# Fitting a nanobody to a ChsH2 OB-fold domain

This site asks a binder to handle aromatic and aliphatic side chains on β-strands together with loops rich in polar and charged groups. Covering nonpolar surface is generally rewarding, but a polar group stripped of its water needs a new partner. The target is the ChsH2 C-terminal OB-fold domain-containing protein of Desulfotruncus arcticus, and the binder is a 123-residue nanobody (VHH).

Target: MNYLTCLKCEKCGKINMLPAIHCRNCGYGQLNEINFSEGALYSYTKIHVPPDGWNSTTPYIVGVIELEKGSLVSALYSGEKDALTVGNRVNLMLKDERLFFW

Starting design: QVQLVESGGGLVQAGGSLRLSCAASGRTSNILVMAWFRQAPGKEREFVAAVTVPGPTLYADSVKGRFTISRDNAKNTVFLQMNSLKPEDTAVYYCAADSGPLLGRKVEDYDYWGQGTQVTVSS

This is the structural model for those sequences.
């Protein structure tokens, strides 16, 4: 299982995406590794024009996932159609440099 | 540009087990969902099970608890373990695949299809 690895600022607690040397929120220089395998579904958007290389005519869904309060990441939905409920806990997995949720 | 080849079908007595395999070849890096459908004589092709990578599995109600779908990601092979087989499971079983990550239950949700393998369950 591939966790999403991030960096948590020791000073302000903000989650920073790799790579980072200083916190993007406050500039502090001590960031600690933190891993995520789940989050809360904050919002989602259905996109009707598929990327190149997809031979499906169905739209795809991008979700915004809250890792911790105020720390958001986007991910590609890989679950059943019509199963999304904002606020629910969702799984996260990084595969081939692409973040999925379900 | 993706080829799907099913295997493992055959004749089995009711209560028995079979394991189907479907091997994908070609540009398989684009395949995110694989599924099994079946078609009995005189009936429409119906959904059996699907799996994503990554993501959940999905089953038709008629096979839950008896069938298990699984996937070997290294070989782009999907399996269907069929236990407690019944005469009504008799059908041609088709492997299907799609490049998008959404799990669908309909034939039109899948762009790639195999030629099918016959499963016959005798009473």
């Amino acid at each position: 299982m591939n966790y999403l690895t991030c960096l948590k600022c020791e000073k302000c607690g903000k989650i920073n995406m790799l790579p980072a040397i200083h916190c993007r929120n406050c500039g502090y220089g001590q960031l600690n590794e933190i891993n995520f395998s789940e989050g809360a579904l904050y919002s989602y958007t259905k996109i009707h024009v598929p990327p190149d290389g997809w031979n499906s005519t169905t739209p795809y869904i991008v979700g915004v996932i809250e890792l911790e309060k105020g720390s958001l990441v986007s991910a590609l939905y890989s679950g059943e159609k019509d199963a999304l409920t904002v606020g629910n806990r969702v799984n996260l997995m990084l595969k081939d440099e692409r973040l999925f949720f379900w | 540009q993706v080829q799907l080849v099913e295997s493992g079908g055959g004749l089995v007595q009711a209560g028995g087990s079979l394991r189907l395999s479907c091997a994908a070849s070609g540009r398989t890096s684009n395949i995110l969902v694989m599924a099994w459908f079946r078609q009995a004589p005189g009936k429409e092709r119906e959904f059996v099970a699907a799996v994503t990578v990554p993501g959940p599995t999905l089953y038709a109600d008629s096979v839950k608890g008896r069938f298990t779908i699984s996937r070997d990601n290294a070989k782009n092979t999907v399996f269907l373990q069929m236990n407690s087989l019944k005469p009504e499971d008799t059908a041609v079983y088709y492997c299907a695949a799609d490049s998008g990550p959404l799990l669908g239950r309909k034939v039109e949700d899948y762009d790639y299809w195999g030629q099918g393998t016959q499963v016959t369950v005798s009473s």

All structures and outcomes here are model predictions, not experimental results. Numbering is sequential along each chain and follows no antibody scheme. Each step modifies the current lead, initially the starting design, and is judged against it.

## Step 1: D111Y

Binder D111, in CDR3, only grazes target N55 and S56. Relative to the starting design, D111Y is predicted to be beneficial for binding, and the variant becomes the current lead.

The tyrosine rests against target N55 and T57, and binder S99 gains a main-chain hydrogen bond with N55. The ring may help by covering more of this loop, though the gain could also come from the adjustment of its neighbors.

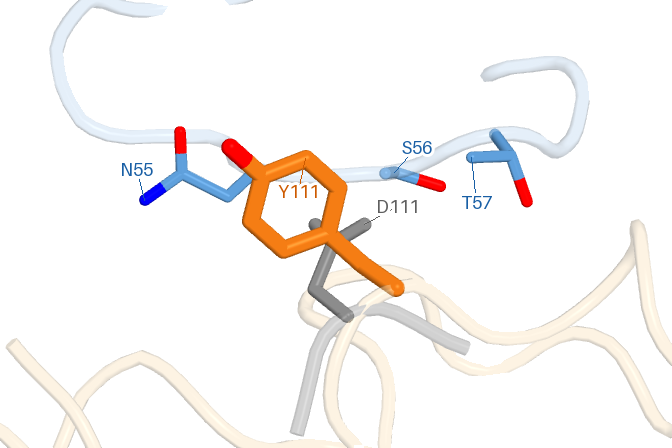
D111Y beside target N55, S56 and T57, with the old side chain gray, the new one orange and target residues blue. Only one of the repeated predictions is pictured each time, with dashes for its possible hydrogen bonds; some don't hold up in repeat predictions, and the text doesn't count them.

## Step 2: G100P/K106S

In CDR3, G100 lightly brushes target W54 and S56, while K106 has no lasting target contact. Our calculations indicate that G100P/K106S favors complex formation, and both replacements are carried forward.

The proline nestles among target W54, S56, T58, P59 and Y60, while S106 stays off the interface. Binder D98 gains a hydrogen bond to target T58, and S99 loses its bonds to target N55. Proline plausibly fills a hollow and stiffens the loop, but this step alone cannot apportion the credit.

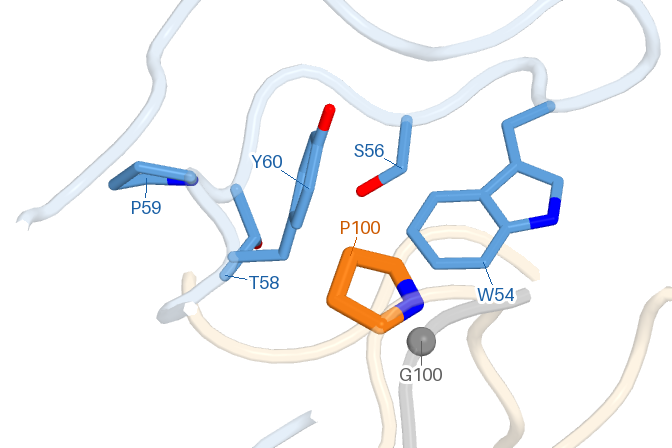
G100P with target W54, S56, T58, P59 and Y60.

## Step 3: L102F

L102 in CDR3 lies against target Y77 and K81. If L102F is introduced, the predicted verdict for binding is essentially no change, so leucine stays.

Phenylalanine keeps those partners and also reaches target T58, but binder L32 loses touch with target W54, and L103 with target E80. The extra bulk seems merely to redistribute contact.

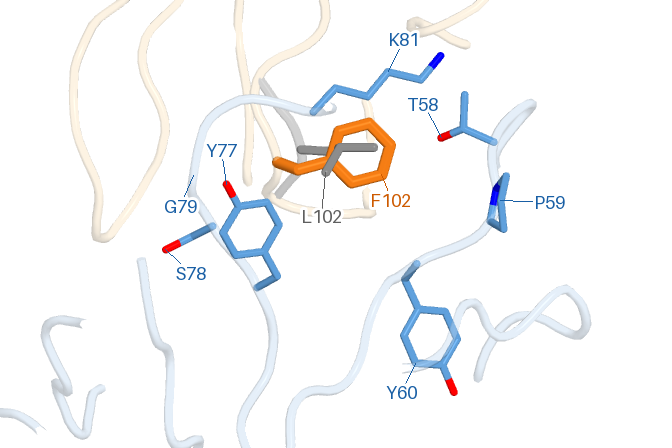
L102F amid target residues including T58, Y77 and K81.

## Step 4: L102V/R105Q

Binder L102 meets target Y77 and K81, and R105, also in CDR3, forms a salt bridge with target E80. The computed reading for L102V/R105Q against the target is no appreciable effect. Neither replacement is kept.

Valine retains only K81, and glutamine hardly reaches E80. Apparently neither the Y77 contact nor this salt bridge is essential, perhaps because water competes well for the charges.

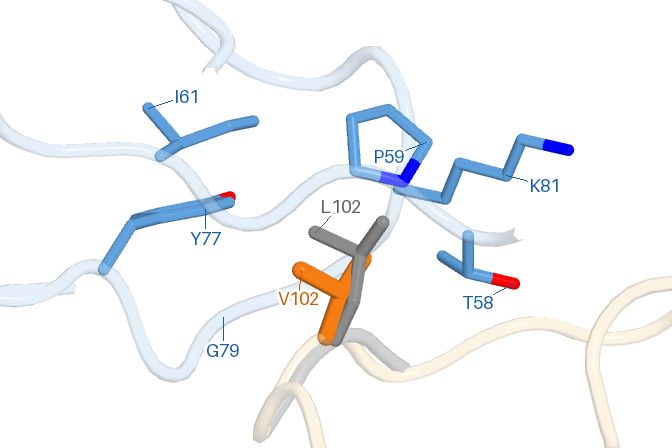
L102V amid target residues including I61, Y77 and K81.

## Step 5: D98F/P101E

In CDR3, D98 hydrogen-bonds to target S56 and T58, and P101 sits on target L76 and S78. With D98F/P101E in place, the target is predicted to be engaged far worse than by the current lead. The pair is dropped.

The variant cannot be placed reliably, so there are no new contacts to interpret. Phenylalanine cannot make the aspartate's hydrogen bonds, and glutamate brings charge and flexibility to a partly nonpolar spot. Either could be responsible.

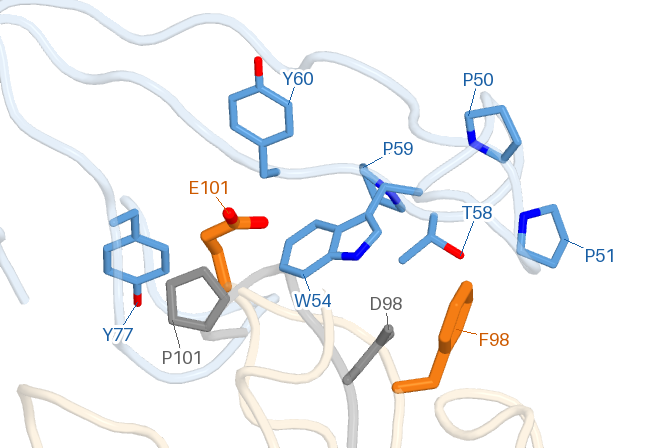
D98F and P101E with target residues including W54, T58, Y60 and Y77.

## Step 6: L103R/Y112D

Binder L103 pairs its backbone with those of target G79 and K81 and leans on G79 and E80. Y112, further along CDR3, skims target N55. Relative to the current lead, L103R/Y112D is predicted to be strongly detrimental to binding, and it is discarded.

No trustworthy bound arrangement emerges. Both replacements put a charge where a largely hydrophobic side chain was. The closer involvement of L103 makes it the likelier source of trouble, though the pair cannot establish that.

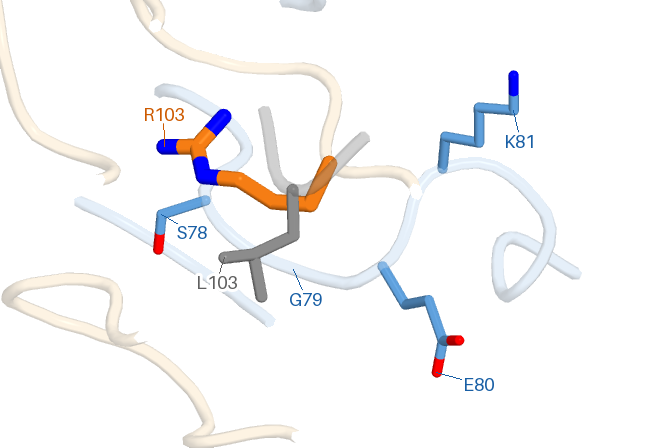
L103R with target S78, G79, E80 and K81.

## Step 7: P54S/S99A

P54 in CDR2 covers target M93, K95, F100 and W102, and its backbone hydrogen-bonds to target S78. S99 in CDR3 touches target W54. Our calculations indicate that P54S/S99A is roughly neutral toward complex formation, and the current lead stands.

S54 hydrogen-bonds to S78 but keeps only F100 of the strand patch, while A99 still meets W54. Binder V53 shifts from target K95 to F100, which may offset some lost packing. The salt bridge from binder R105 to target E80 disappears, again without an evident net cost.

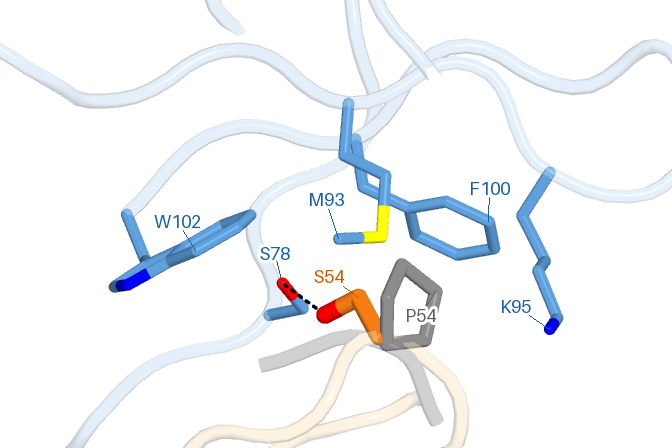
P54S with target S78, M93, K95, F100 and W102.

## Step 8: T52I/G55L

In CDR2, T52 rests on target S78 and hydrogen-bonds to its backbone, while G55 makes glancing contact with target S78 and W102. If T52I/G55L is introduced, the predicted verdict is severe impairment of binding. Neither replacement is retained.

The binder shifts on the target. Isoleucine still touches S78 but has no hydroxyl to bond with, leucine finds no firm contact, and binder P54 loses its own bond to S78. The lost hydroxyl, crowding in the turn, or both may be to blame.

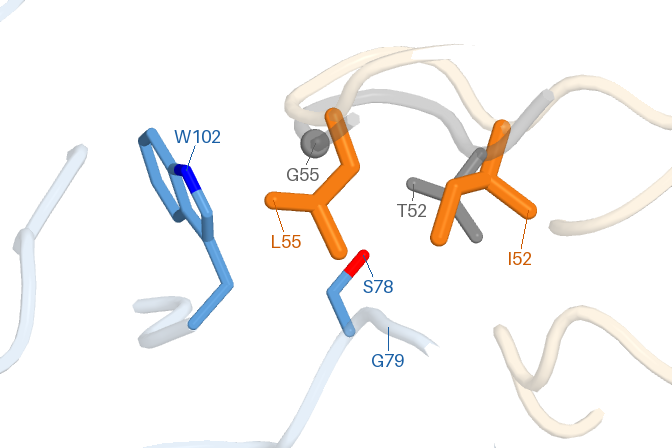
T52I and G55L with target S78, G79 and W102.

## Step 9: P54G/Y111D

Binder P54 covers target M93, K95, F100 and W102, and binder Y111 now lies along target N55 and S56. For P54G/Y111D against the target, the prediction is about no effect, leaving the current lead unchanged.

Glycine gives up most of the strand packing, while binder V53 picks up target F100. The restored aspartate hydrogen-bonds to target S56 and T57, as it does not in the starting design. In this background, polar bonds may substitute for the ring's packing, although opposing effects of the two replacements could also cancel.

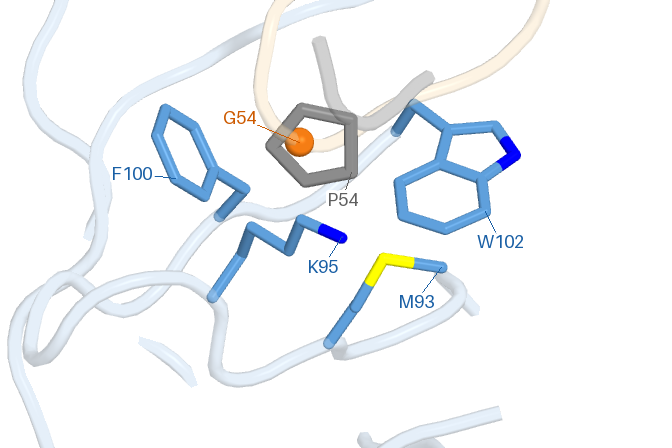
P54G with target M93, K95, F100 and W102.

## Step 10: L103R

Binder L103, which runs along target G79, E80 and K81, is now replaced alone. With L103R in place, modelled engagement of the target is far worse than with the current lead, and leucine stays.

Again the complex has no dependable geometry. L103R is thus enough to cause a loss like that in step 6, leaving the effect of Y112D unknown. Despite the nearby acidic E80, a long cation may be hard to seat beside K81 without upsetting the backbone pairing.

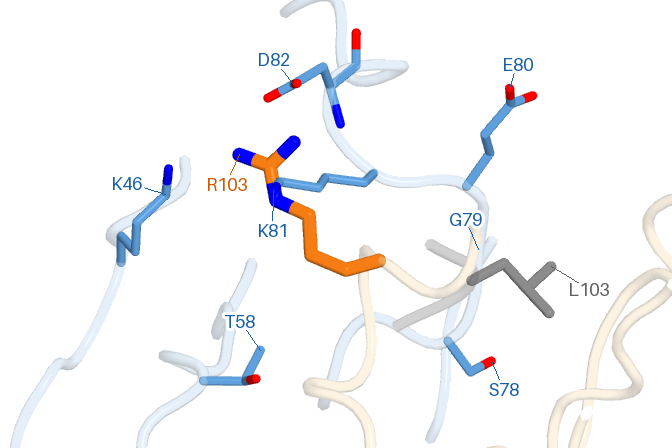
L103R laid onto the earlier design's pose, with target residues including G79, E80, K81 and D82.

## Step 11: L103F

The same CDR3 leucine, resting on target G79 and E80, becomes an aromatic residue. Relative to the current lead, L103F is expected to be detrimental to binding, and it is set aside.

Phenylalanine preserves the backbone bonds and local packing. Further off, binder L32 loses target W54 and binder P100 loses target T58. The ring may fit only at the expense of the wider interface, suggesting that shape matters here as well as hydrophobicity.

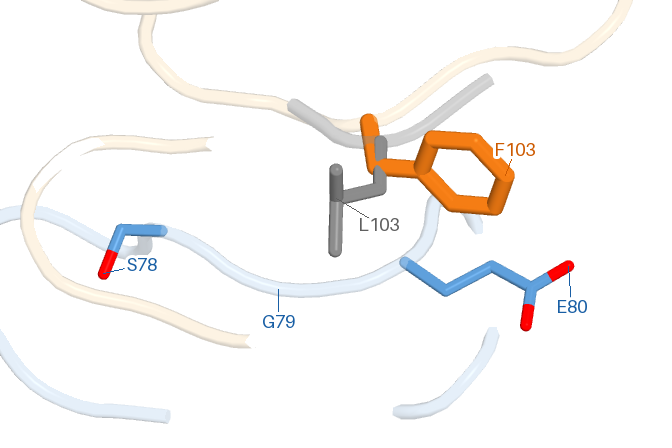
L103F with target S78, G79 and E80.

## Step 12: P100G

Binder P100 sits among target W54, S56, T58, P59 and Y60. Our calculations indicate that P100G disfavors complex formation, so proline is retained.

Glycine keeps only faint contact with W54 and S56. Binder S99 regains its main-chain bond to target N55, but D98 loses its bond to target T58. Because S106 is still present, this reversal isolates a contribution from the proline, probably through packing and loop rigidity.

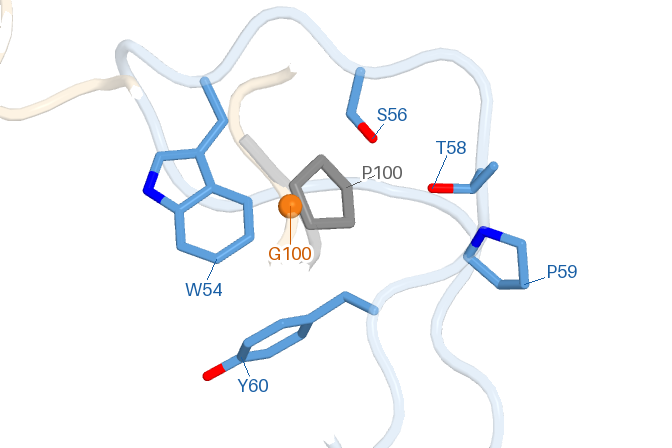
P100G with target W54, S56, T58, P59 and Y60.

## Step 13: L32F

L32 in CDR1 touches target W54. If L32F is introduced, the computed verdict for binding is little or no change, and it is not adopted.

The ring keeps W54 and extends to target F100. The contacts do not explain why this added aromatic packing brings no gain.

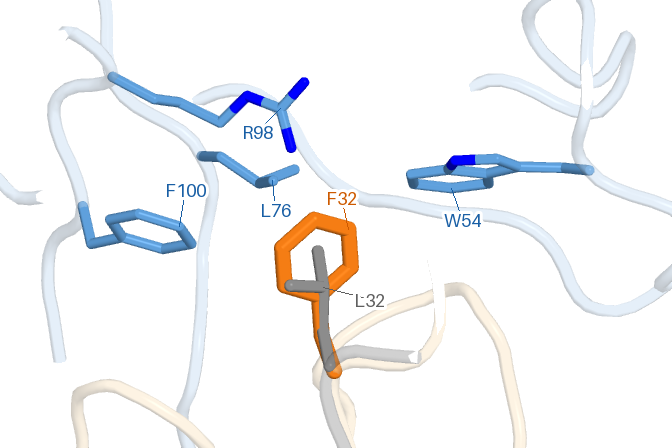
L32F with target W54, L76, R98 and F100.

## Step 14: T52S/G55A

Binder T52 touches target S78 and bonds to its backbone, and G55 lies just within reach of target S78 and W102. The predicted reading for T52S/G55A against the target is favorable, and this variant becomes the current lead.

Serine keeps the hydrogen bond, while alanine only grazes W102. The CDR2 backbone bond to S78 passes from P54 to V53. Binder V53 also moves onto target F100, and binder P56 onto S78. Unlike the bulky pair of step 8, these small residues may let the turn settle more snugly, though neither can be credited alone.

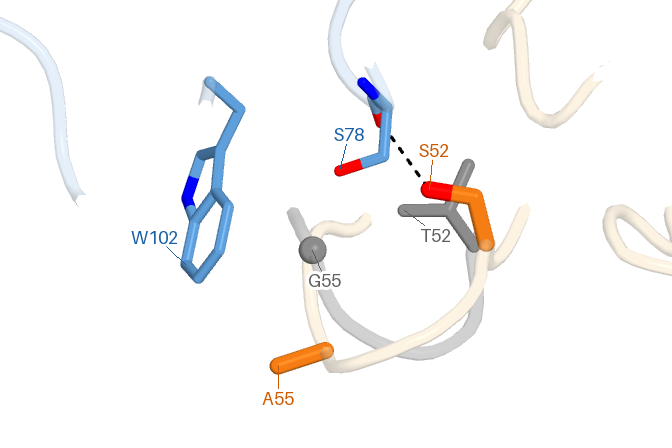
T52S and G55A with target S78 and W102.

## Step 15: P100G/D109L

In CDR3, P100 contacts target W54, S56, T58, P59 and Y60, and D109 forms a salt bridge with target K81. With P100G/D109L in place, predicted engagement is far worse than with the current lead. Both are rejected.

Glycine again surrenders the proline's packing. Leucine touches target T58 and K81 and makes a backbone bond to T57, but cannot pair with the lysine's charge. Binder S52 also loses its bond to target S78. The drop exceeds that in step 12, hinting that D109 matters, though the background has changed too.

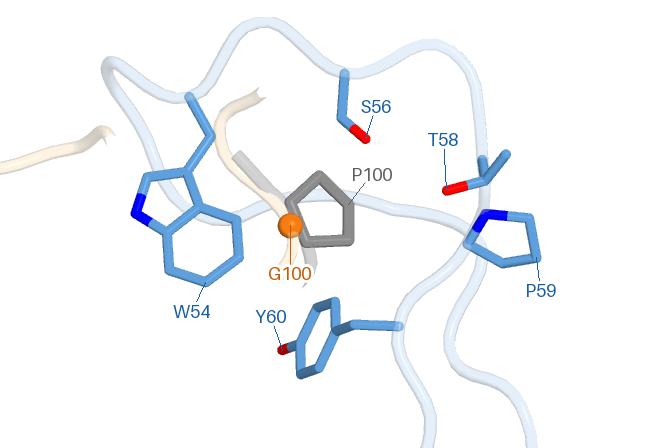
P100G with target W54, S56, T58, P59 and Y60.

## Step 16: P54T

In the current lead, P54 still covers target M93, K95, F100 and W102. P54T is predicted to be detrimental to binding, and proline stays.

Threonine keeps much of that packing and hydrogen-bonds to target S78, but binder V53 and P56 lose their hold on S78. Since serine and glycine are tolerated in earlier paired replacements, the cause may be threonine's β-branch, or a turn that is less forgiving after step 14.

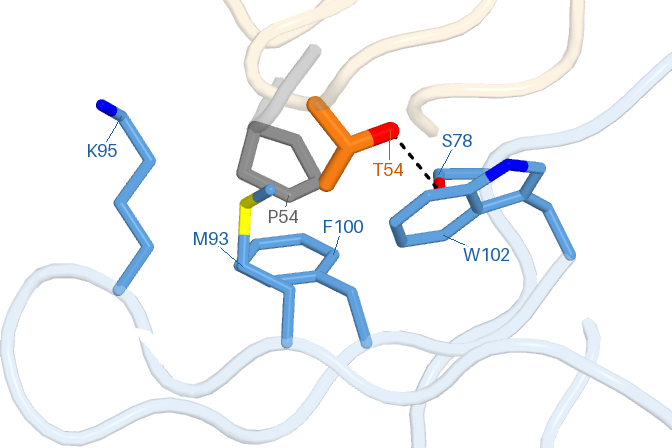
P54T with target S78, M93, K95, F100 and W102.

## Step 17: A55D

A55 in CDR2 has only marginal contact with target W102. Our calculations indicate that A55D disfavors complex formation, so alanine is kept.

Aspartate merely brushes target M93, and binder S52 loses its bond to the backbone of target S78. An unpaired charge beside nonpolar side chains probably unsettles the turn.

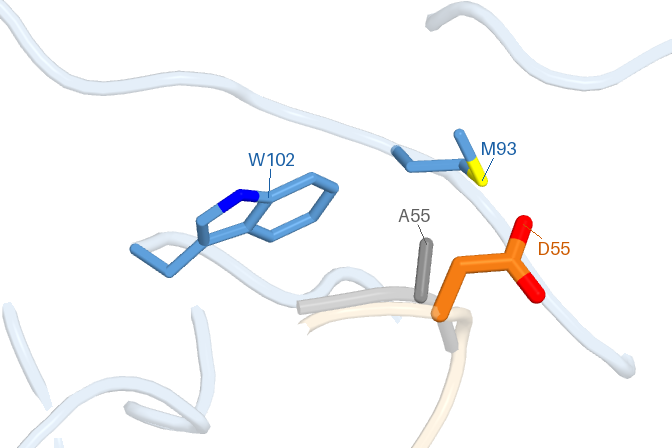
A55D with target M93 and W102.

## The final design

The best design overall comes from step 14 and carries T52S/G55A/G100P/K106S/D111Y. It is predicted to bind far better than the starting design, with moderate confidence in the modelled interface.

Final sequence: QVQLVESGGGLVQAGGSLRLSCAASGRTSNILVMAWFRQAPGKEREFVAAVSVPAPTLYADSVKGRFTISRDNAKNTVFLQMNSLKPEDTAVYYCAADSPPLLGRSVEDYYYWGQGTQVTVSS

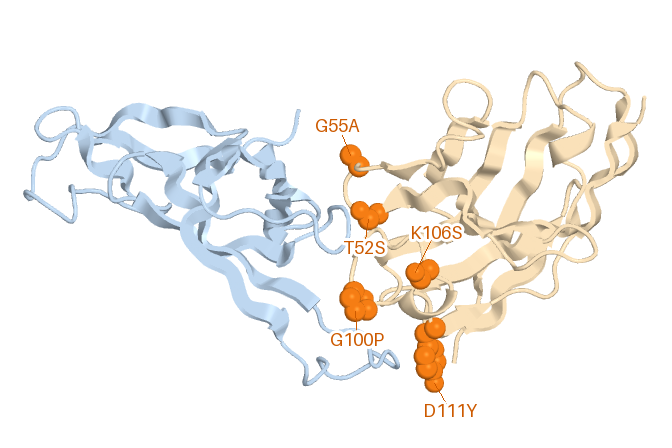
The whole final complex, with the target pale blue, the binder pale orange and side chains that differ from the start as orange spheres.

## What this target wants

The predictions favor a CDR3 that combines close packing with backbone pairing. Binder position 100 does better with proline than glycine against the target stretch from W54 to Y60. Position 103 prefers leucine, with its main chain bonded to target G79 and K81; phenylalanine is worse and arginine far worse. Binder D98 (bonded to target S56 and T58), P101 (on target L76 and S78) and D109 (paired with target K81) look worth keeping, although that evidence comes only from paired replacements.

In CDR2, the predictions favor a compact turn that holds target S78: a small hydroxyl-bearing residue at 52 together with a small, uncharged one at 55. Proline at 54 covers the target patch around M93, F100 and W102, though smaller residues can be tolerated. The choices to avoid are bulky hydrophobes at 52 and 55 together, threonine at 54 and aspartate at 55.

Tyrosine at binder position 111 is favored, but its advantage appears to depend on context. Positions 32, 102 and 105 accept the alternatives tried, and larger aromatics at 32 or 102 reach more of the target without improving predicted binding.